The target is a TonB C-terminal domain-containing protein from a Verrucomicrobiota bacterium.

Target sequence: MSGNITNRGISSVNALGTPLGRYEKILKDSIGSRWYSYVDQKRDLISIGTLQLRFDVDRSGRVKNLKITENTSNESFANICVQSVLESQLPPIPDDLANTLPTEGLEIEGMNFIIYPN

Starting nanobody, numbered sequentially along the chain: QVQLQESGGGLVQAGDSLRLSCTTSGSTFSLLAMGWFRQAPGEEREFGASISGDGSTKYADSVKGRFTISRDNAKNTVYLQMNSLKAEDTAVYYCAALYGLRSTNERDYPYWGQGTQVTVSS

Modelled complex:
């Protein structure tokens, strides 16, 4: 099994020292946990490729405005990725982070889901 | 957790129409893609129709032109209008749901109803 999630447009190194970085870790861990489980269960249905999502997370932790911006894999892969995001139960954005965000909340500009050749 | 309940099945004559309903709970319905699948006795379950959250539809060739899938987001309900029914349409009809894009593959759907029997006599 060869797959990965990368968070383009999300903060990088030493991010856990910031409210944004801590929230992004929660987001990635929650989505990733579901995604790896689906990939393991449905490996025979999905093809090699990359899918990129963009979405917003509102202050209550609800995902909004989700869009597939690239997909080089198949429809079953797209559904695994979208379902992993939409089923995630994210906590409300903490006040110290929320006060720095637009009313729409936190934008996730590009989250990539990747299945490598095996 | 998404919960699905089908209704509207029954016994009809060939050529008749029948409308199935599937009501959802435990979810934001507008985010769900919905599907209808069917299983005749001794057969594998097969795709019938699907509809995305935005209303985009797809049909199996065997029902195209006779069946219509639709949704009423205000009632959290998806419908399957079945016209010009044939004996071959006799099956248990299952409602299915997923967060994502509509799909013809039953394995993409994690959530299923218990099914409703449709019997078409000649």
């Amino acid at each position: 099994m060869s797959g990965n999630i990368t968070n383009r447009g999300i903060s990088s190194v030493n991010a856990l020292g910031t409210p944004l970085g801590r929230y992004e870790k929660i987001l990635k861990d929650s989505i990733g946990s579901r995604w790896y489980s689906y990939v393991d269960q449905k490996r025979d249905l999905i093809s090699i490729g990359t899918l990129q999502l963009r979405f917003d997370v509102d202050r209550s932790g609800r995902v909004k405005n989700l869009k597939i911006t690239e997909n080089t894999s198949n429809e079953s892969f797209a559904n695994i990725c979208v379902q992993s995001v939409l089923e995630s139960q994210l906590p409300p954005i903490p006040d110290d982070l929320a006060n720095t965000l637009p009313t729409e909340g936190l934008e996730i500009e590009g989250m990539n889901f990747i299945i490598y050749p095996n | 957790q998404v919960q699905l309940q089908e209704s509207g099945g029954g016994l009809v004559q060939a050529g008749d129409s029948l409308r199935l309903s599937c009501t959802t709970s435990g979810s934001t319905f507008s985010l769900l893609a919905m599907g209808w699948f069917r299983q005749a006795p001794g057969e594998e379950r097969e795709f019938g129709a699907s509809i995305s959250g935005d209303g985009s539809t797809k049909y199996a060739d065997s029902v195209k032109g006779r069946f219509t899938i639709s949704r009423d987001n205000a009632k959290n309900t998806v419908y399957l209008q079945m016209n010009s029914l044939k004996a071959e349409d006799t099956a248990v009809y299952y409602c299915a749901a997923l967060y994502g894009l509509r799909s013809t593959n039953e394995r993409d759907y994690p959530y299923w109803g218990q099914g409703t029997q449709v019997t078409v006599s000649s």

All structures and binding outcomes here come from computation, and none has been measured.

The first trial, R107→L in the nanobody's CDR3, is predicted to weaken binding. The arginine forms a salt bridge with target D44, hydrogen bonds with Q41 and K42, and rests against L45. Leucine offers neither charge nor side-chain hydrogen bonds, and the variant has no reliable pose. The starting design remains the template, the best design so far.

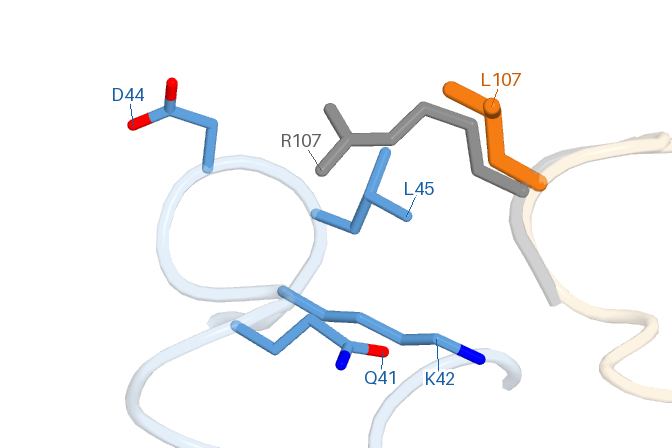
R107→L near target Q41, K42, D44 and L45, with the old side chain gray, the new one orange and the target's residues blue. In every panel, a dashed line is a polar contact in that particular model; the discussion ignores those that don't recur across predictions.

N105→W, also in CDR3, ranks worse. The asparagine only grazes target L45, and the tryptophan variant cannot be placed with confidence. So light a contact does little to explain the loss.

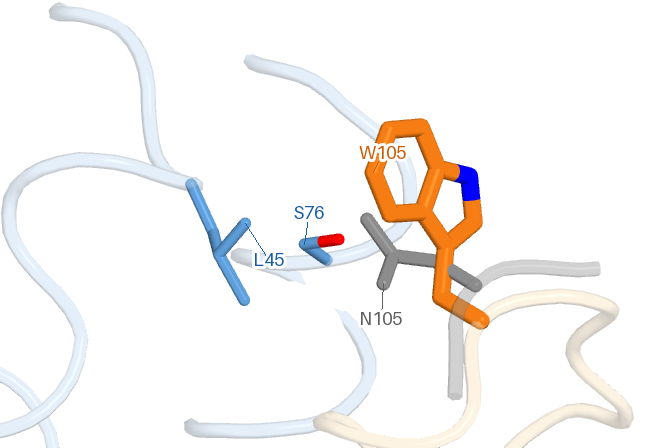
N105→W beside target L45 and S76.

With Y111→V in CDR3, predicted affinity is lower. The tyrosine hydrogen bonds to E87 on a target helix. Valine is short and has no hydroxyl, which may be why the binding pose becomes uncertain.

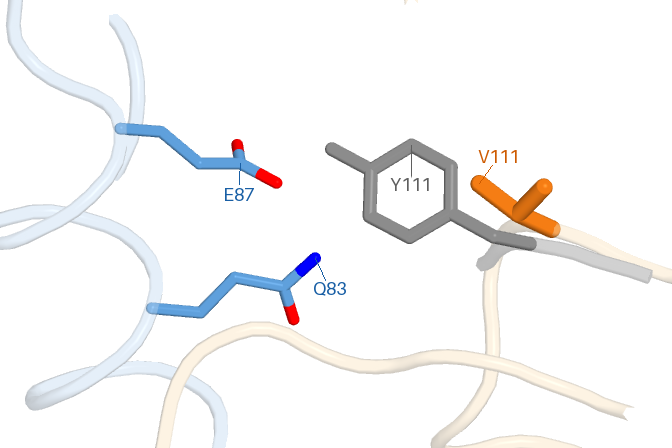
Y111→V with target Q83 and E87.

The CDR3 combination L101→S/R102→A/P110→D is disfavored by the calculation. In the template, L101 lies against target I68, R102 brushes E75 and P110 sits on Q83. No dependable pose emerges, and the loss cannot be assigned to any one mutation.

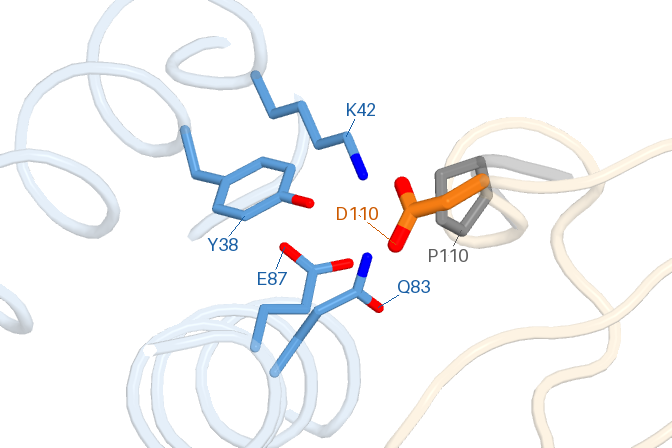
P110→D overlaid on the template's pose, with target Y38, K42, Q83 and E87.

R107→E is expected to reduce affinity. It puts a negative charge where arginine paired with the target's negative D44, so repulsion is a plausible cause, though the pose is too uncertain to show it.

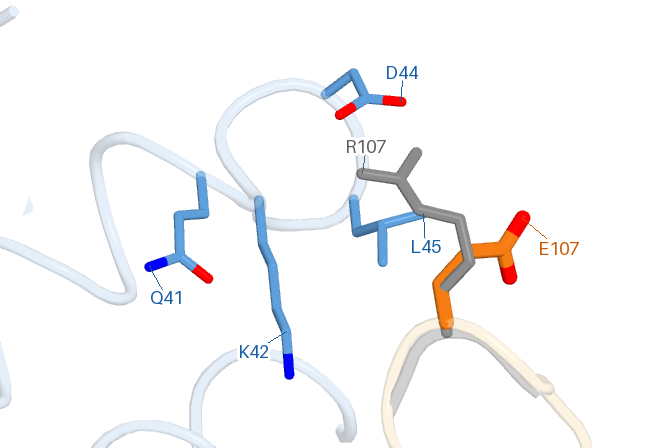
R107→E overlaid on the template's pose, near target Q41, K42, D44 and L45.

R102→G is predicted to strengthen binding. Arginine and glycine both barely reach target E75, but K58 in the nanobody's CDR2 now forms a salt bridge with that glutamate. Removing the long side chain may make room for the lysine or let the loop settle differently. This variant becomes the template.

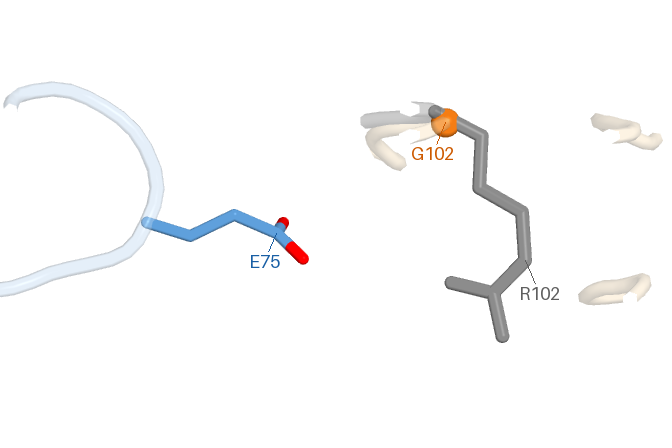
R102→G next to target E75.

G102→Y ranks far worse. Glycine's faint contact with target E75 gives way to a complex with no trustworthy pose. That fits the idea that this spot needs free space or a flexible backbone, so glycine stays.

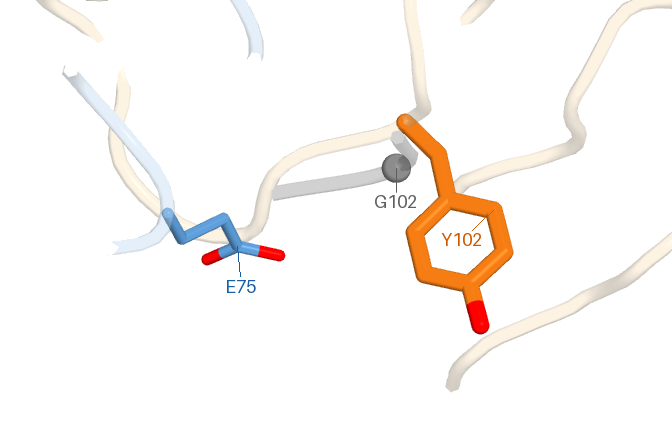
G102→Y next to target E75.

Predicted affinity is much lower with Y99→L in CDR3. The tyrosine spreads across Q83, L86 and E87 on a target helix, and the leucine variant finds no convincing pose. A broad aromatic ring probably covers this surface in a way leucine cannot.

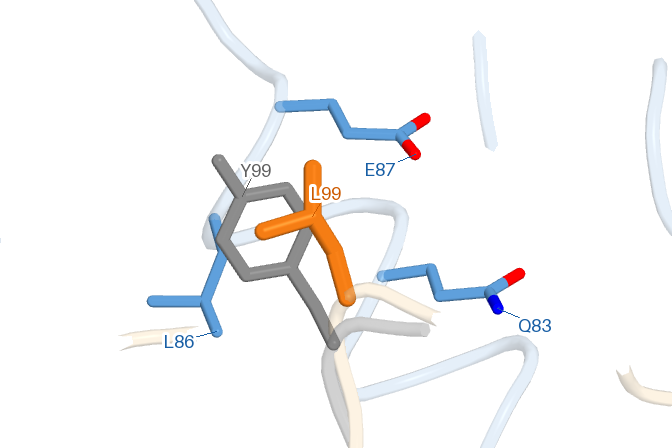
Y99→L with target Q83, L86 and E87.

L31→Y/L98→V/L101→M is expected to enhance affinity. In CDR1, Y31 keeps leucine's contact with target L86, adds one with L66, and hydrogen bonds to the backbone of the target's N65 and L66 loop. In CDR3, V98 touches target Q83 as well as N79. M101, like the leucine in the current template, leans on target E75 and bonds to N79 through its backbone.

Elsewhere, the nanobody's Y99 reaches target V82, and its D108 no longer sits close to the like-charged E75. The new tyrosine bonds are an appealing explanation, but no variant isolates them. All three mutations enter the template.

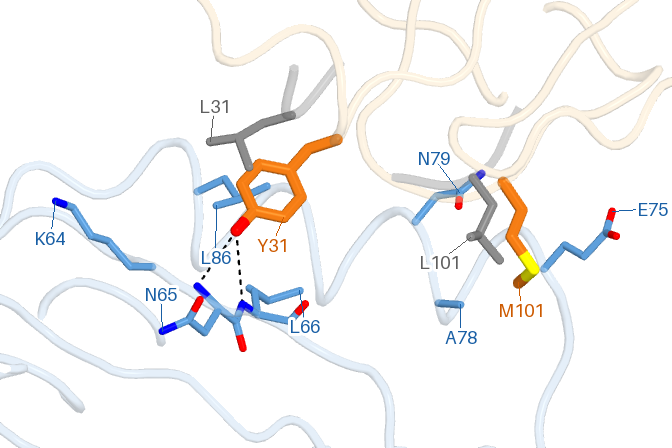
L101→M and L31→Y among target K64, N65, L66, E75, A78, N79 and L86.

The calculation strongly disfavors V98→Y/G102→A/S103→H. V98 rests on target N79 and Q83, while the other two CDR3 residues skim E75. Every replacement is larger, so crowding is possible, but with no reliable pose the cause stays open.

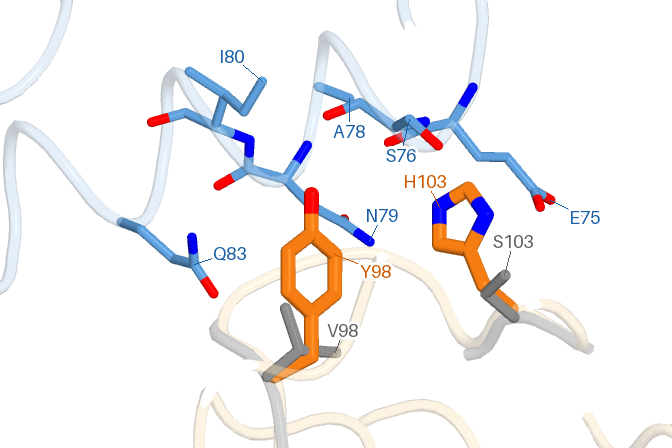
V98→Y and S103→H overlaid on the template's pose, with target E75, S76, A78, N79, I80 and Q83.

M101→S is predicted to weaken binding. Serine keeps both the contact with target E75 and the backbone hydrogen bond to N79, so the contacts alone do not explain the drop. A small polar side chain may simply bury less surface.

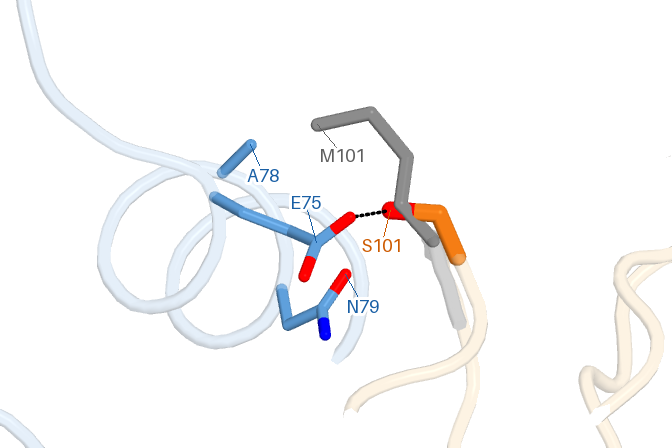
M101→S near target E75, A78 and N79.

Y111→T ranks worse. The hydrogen bond to target E87 disappears, and threonine makes no lasting contact with the target. Taken with the valine result, this suggests that a hydroxyl helps here only on a side chain long enough to deliver it.

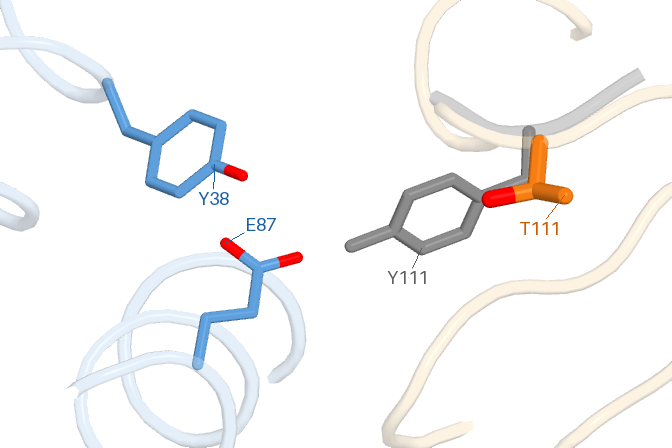
Y111→T with target Y38 and E87.

R107→H is expected to reduce affinity. Histidine only brushes target K42 and L45, and the salt bridge with D44 is gone. Shorter and mostly uncharged, it appears to lack what arginine supplies.

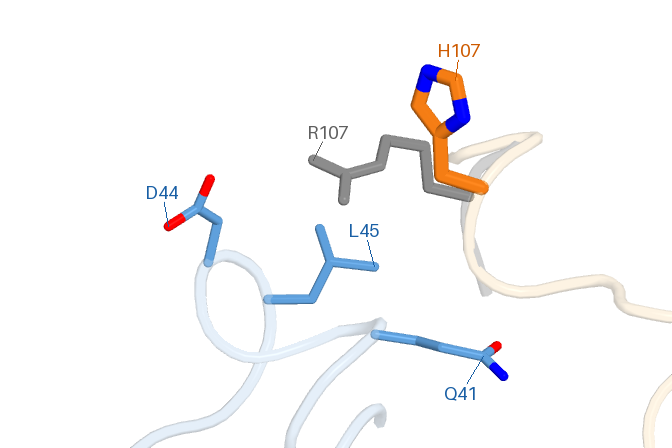
R107→H near target Q41, D44 and L45.

With V98→K, predicted affinity falls sharply. Valine fits against target N79 and Q83, whereas the lysine variant cannot be confidently positioned. A long, charged side chain may be hard to accommodate so close to the helix.

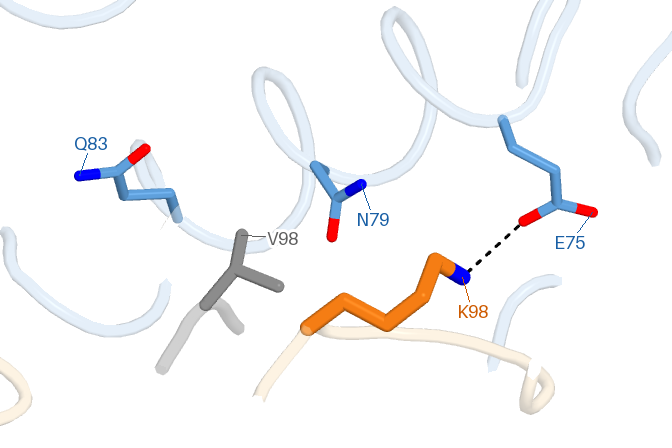
V98→K with target E75, N79 and Q83.

M101→V leaves predicted affinity about the same. Valine preserves the contact with target E75 and the backbone bond to N79. Since serine does less well, nonpolar character seems to matter more than length here. The template keeps methionine.

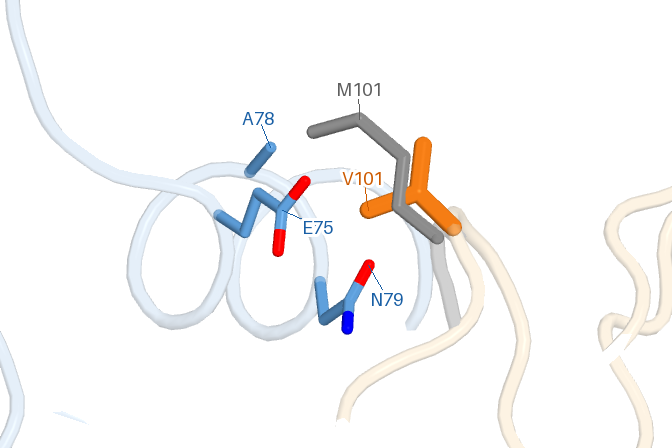
M101→V near target E75, A78 and N79.

Y31→R/Y99→R/P110→M ranks far worse. R31 gives up the target's N65, L66 and L86, bonding instead to the V63 backbone and landing near the like-charged R62. R99 gains a salt bridge with target E87 but loses V82, Q83 and L86, and residue 110 moves from target Q83 to Y38.

The changes spread further. The nanobody's V98 leaves target N79, Y111 loses its bond to E87, M101 shifts from E75 to I68, and D108 again approaches E75. The new salt bridge evidently does not offset all this, although no single mutation can be blamed.

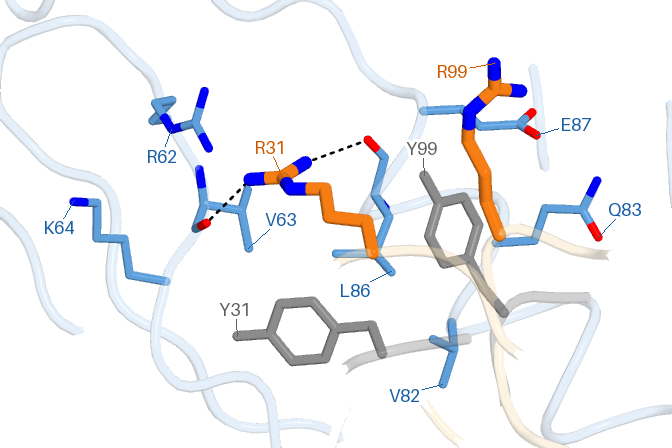
Y99→R and Y31→R among target R62, V63, K64, V82, Q83, L86 and E87.

Y31→R/G100→M/Y111→H is predicted to weaken binding greatly. It replaces the tyrosines that bond to the target's N65 and L66 loop and to E87, and enlarges a CDR3 glycine lying just off N79 and V82. The resulting pose is unreliable, and any of these changes could contribute.

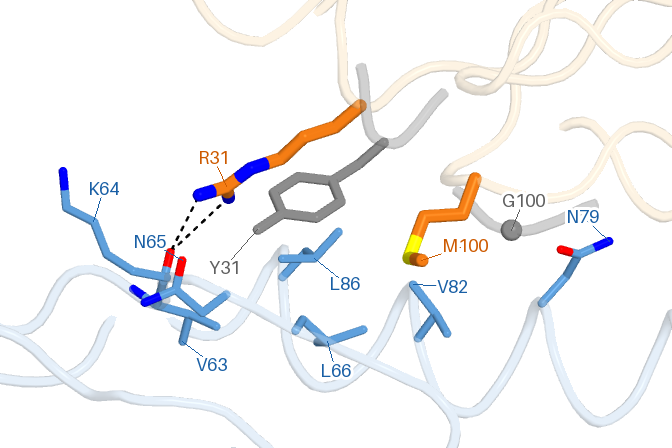
Y31→R and G100→M with target V63, K64, N65, L66, N79, V82 and L86.

G100→N is favored by the calculation. Where glycine hardly meets the target, asparagine nestles against N79 and V82 and hydrogen bonds to N79. Its compact amide seems to fill a gap while giving the target's amide a partner. The nanobody's D108 also gains a backbone bond to target K42, though it loses its close packing with S76, as V98 does with Q83. N100 joins the template.

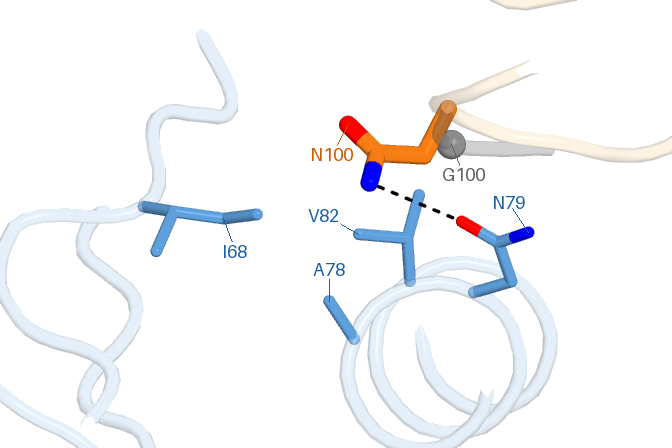
G100→N among target I68, A78, N79 and V82.

For V98→Q/N100→F/R107→W, predicted affinity is much lower. The mutations replace the valine next to target N79, the amide bonded to N79 and the charge paired with D44. No credible pose remains, and their separate effects are unknown.

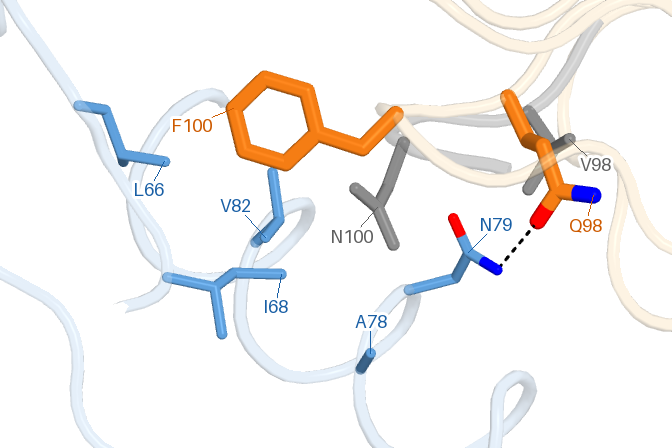
N100→F and V98→Q with target L66, I68, A78, N79 and V82.

The best design overall carries L31→Y/L98→V/G100→N/L101→M/R102→G. It ranks far better than the start, and its interface is predicted with confidence.

Final nanobody sequence: QVQLQESGGGLVQAGDSLRLSCTTSGSTFSYLAMGWFRQAPGEEREFGASISGDGSTKYADSVKGRFTISRDNAKNTVYLQMNSLKAEDTAVYYCAAVYNMGSTNERDYPYWGQGTQVTVSS

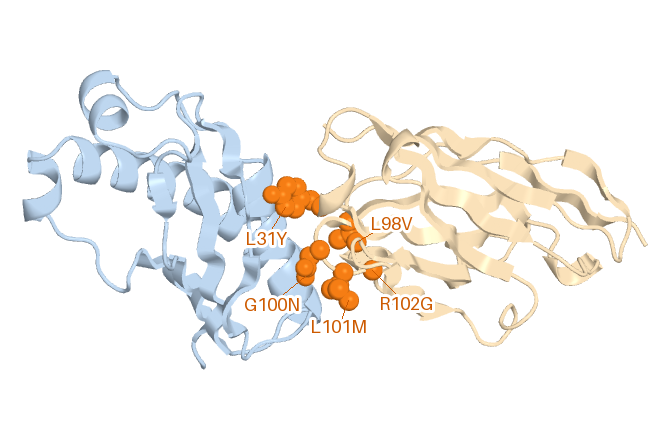
The final complex, with the target pale blue, the nanobody pale orange and the side chains that differ from the start as orange spheres.

The predictions favor a binder whose CDR3 lies along the target helix running from E75 to E87. Around target N79, they favor a compact nonpolar residue at binder position 98, asparagine at 100, and a nonpolar side chain such as methionine or valine at 101, whose backbone bonds to N79. Tyrosine suits binder position 99, covering target V82, Q83, L86 and E87, and position 111, reaching E87. Tyrosine at 31 bridges the target's N65 loop and L86, though it was only gained alongside other mutations.

Positive charge is favored where it meets the target's acids: binder R107 with D44, and binder K58 with E75, a pairing that appears once position 102 is glycine. The nanobody's D108 adds hydrogen bonds to target K42 and S76. The calculations argue against replacing R107, shortening the tyrosines at 99 and 111, or placing lysine at 98, serine at 101, or a bulky ring at 102 or 105.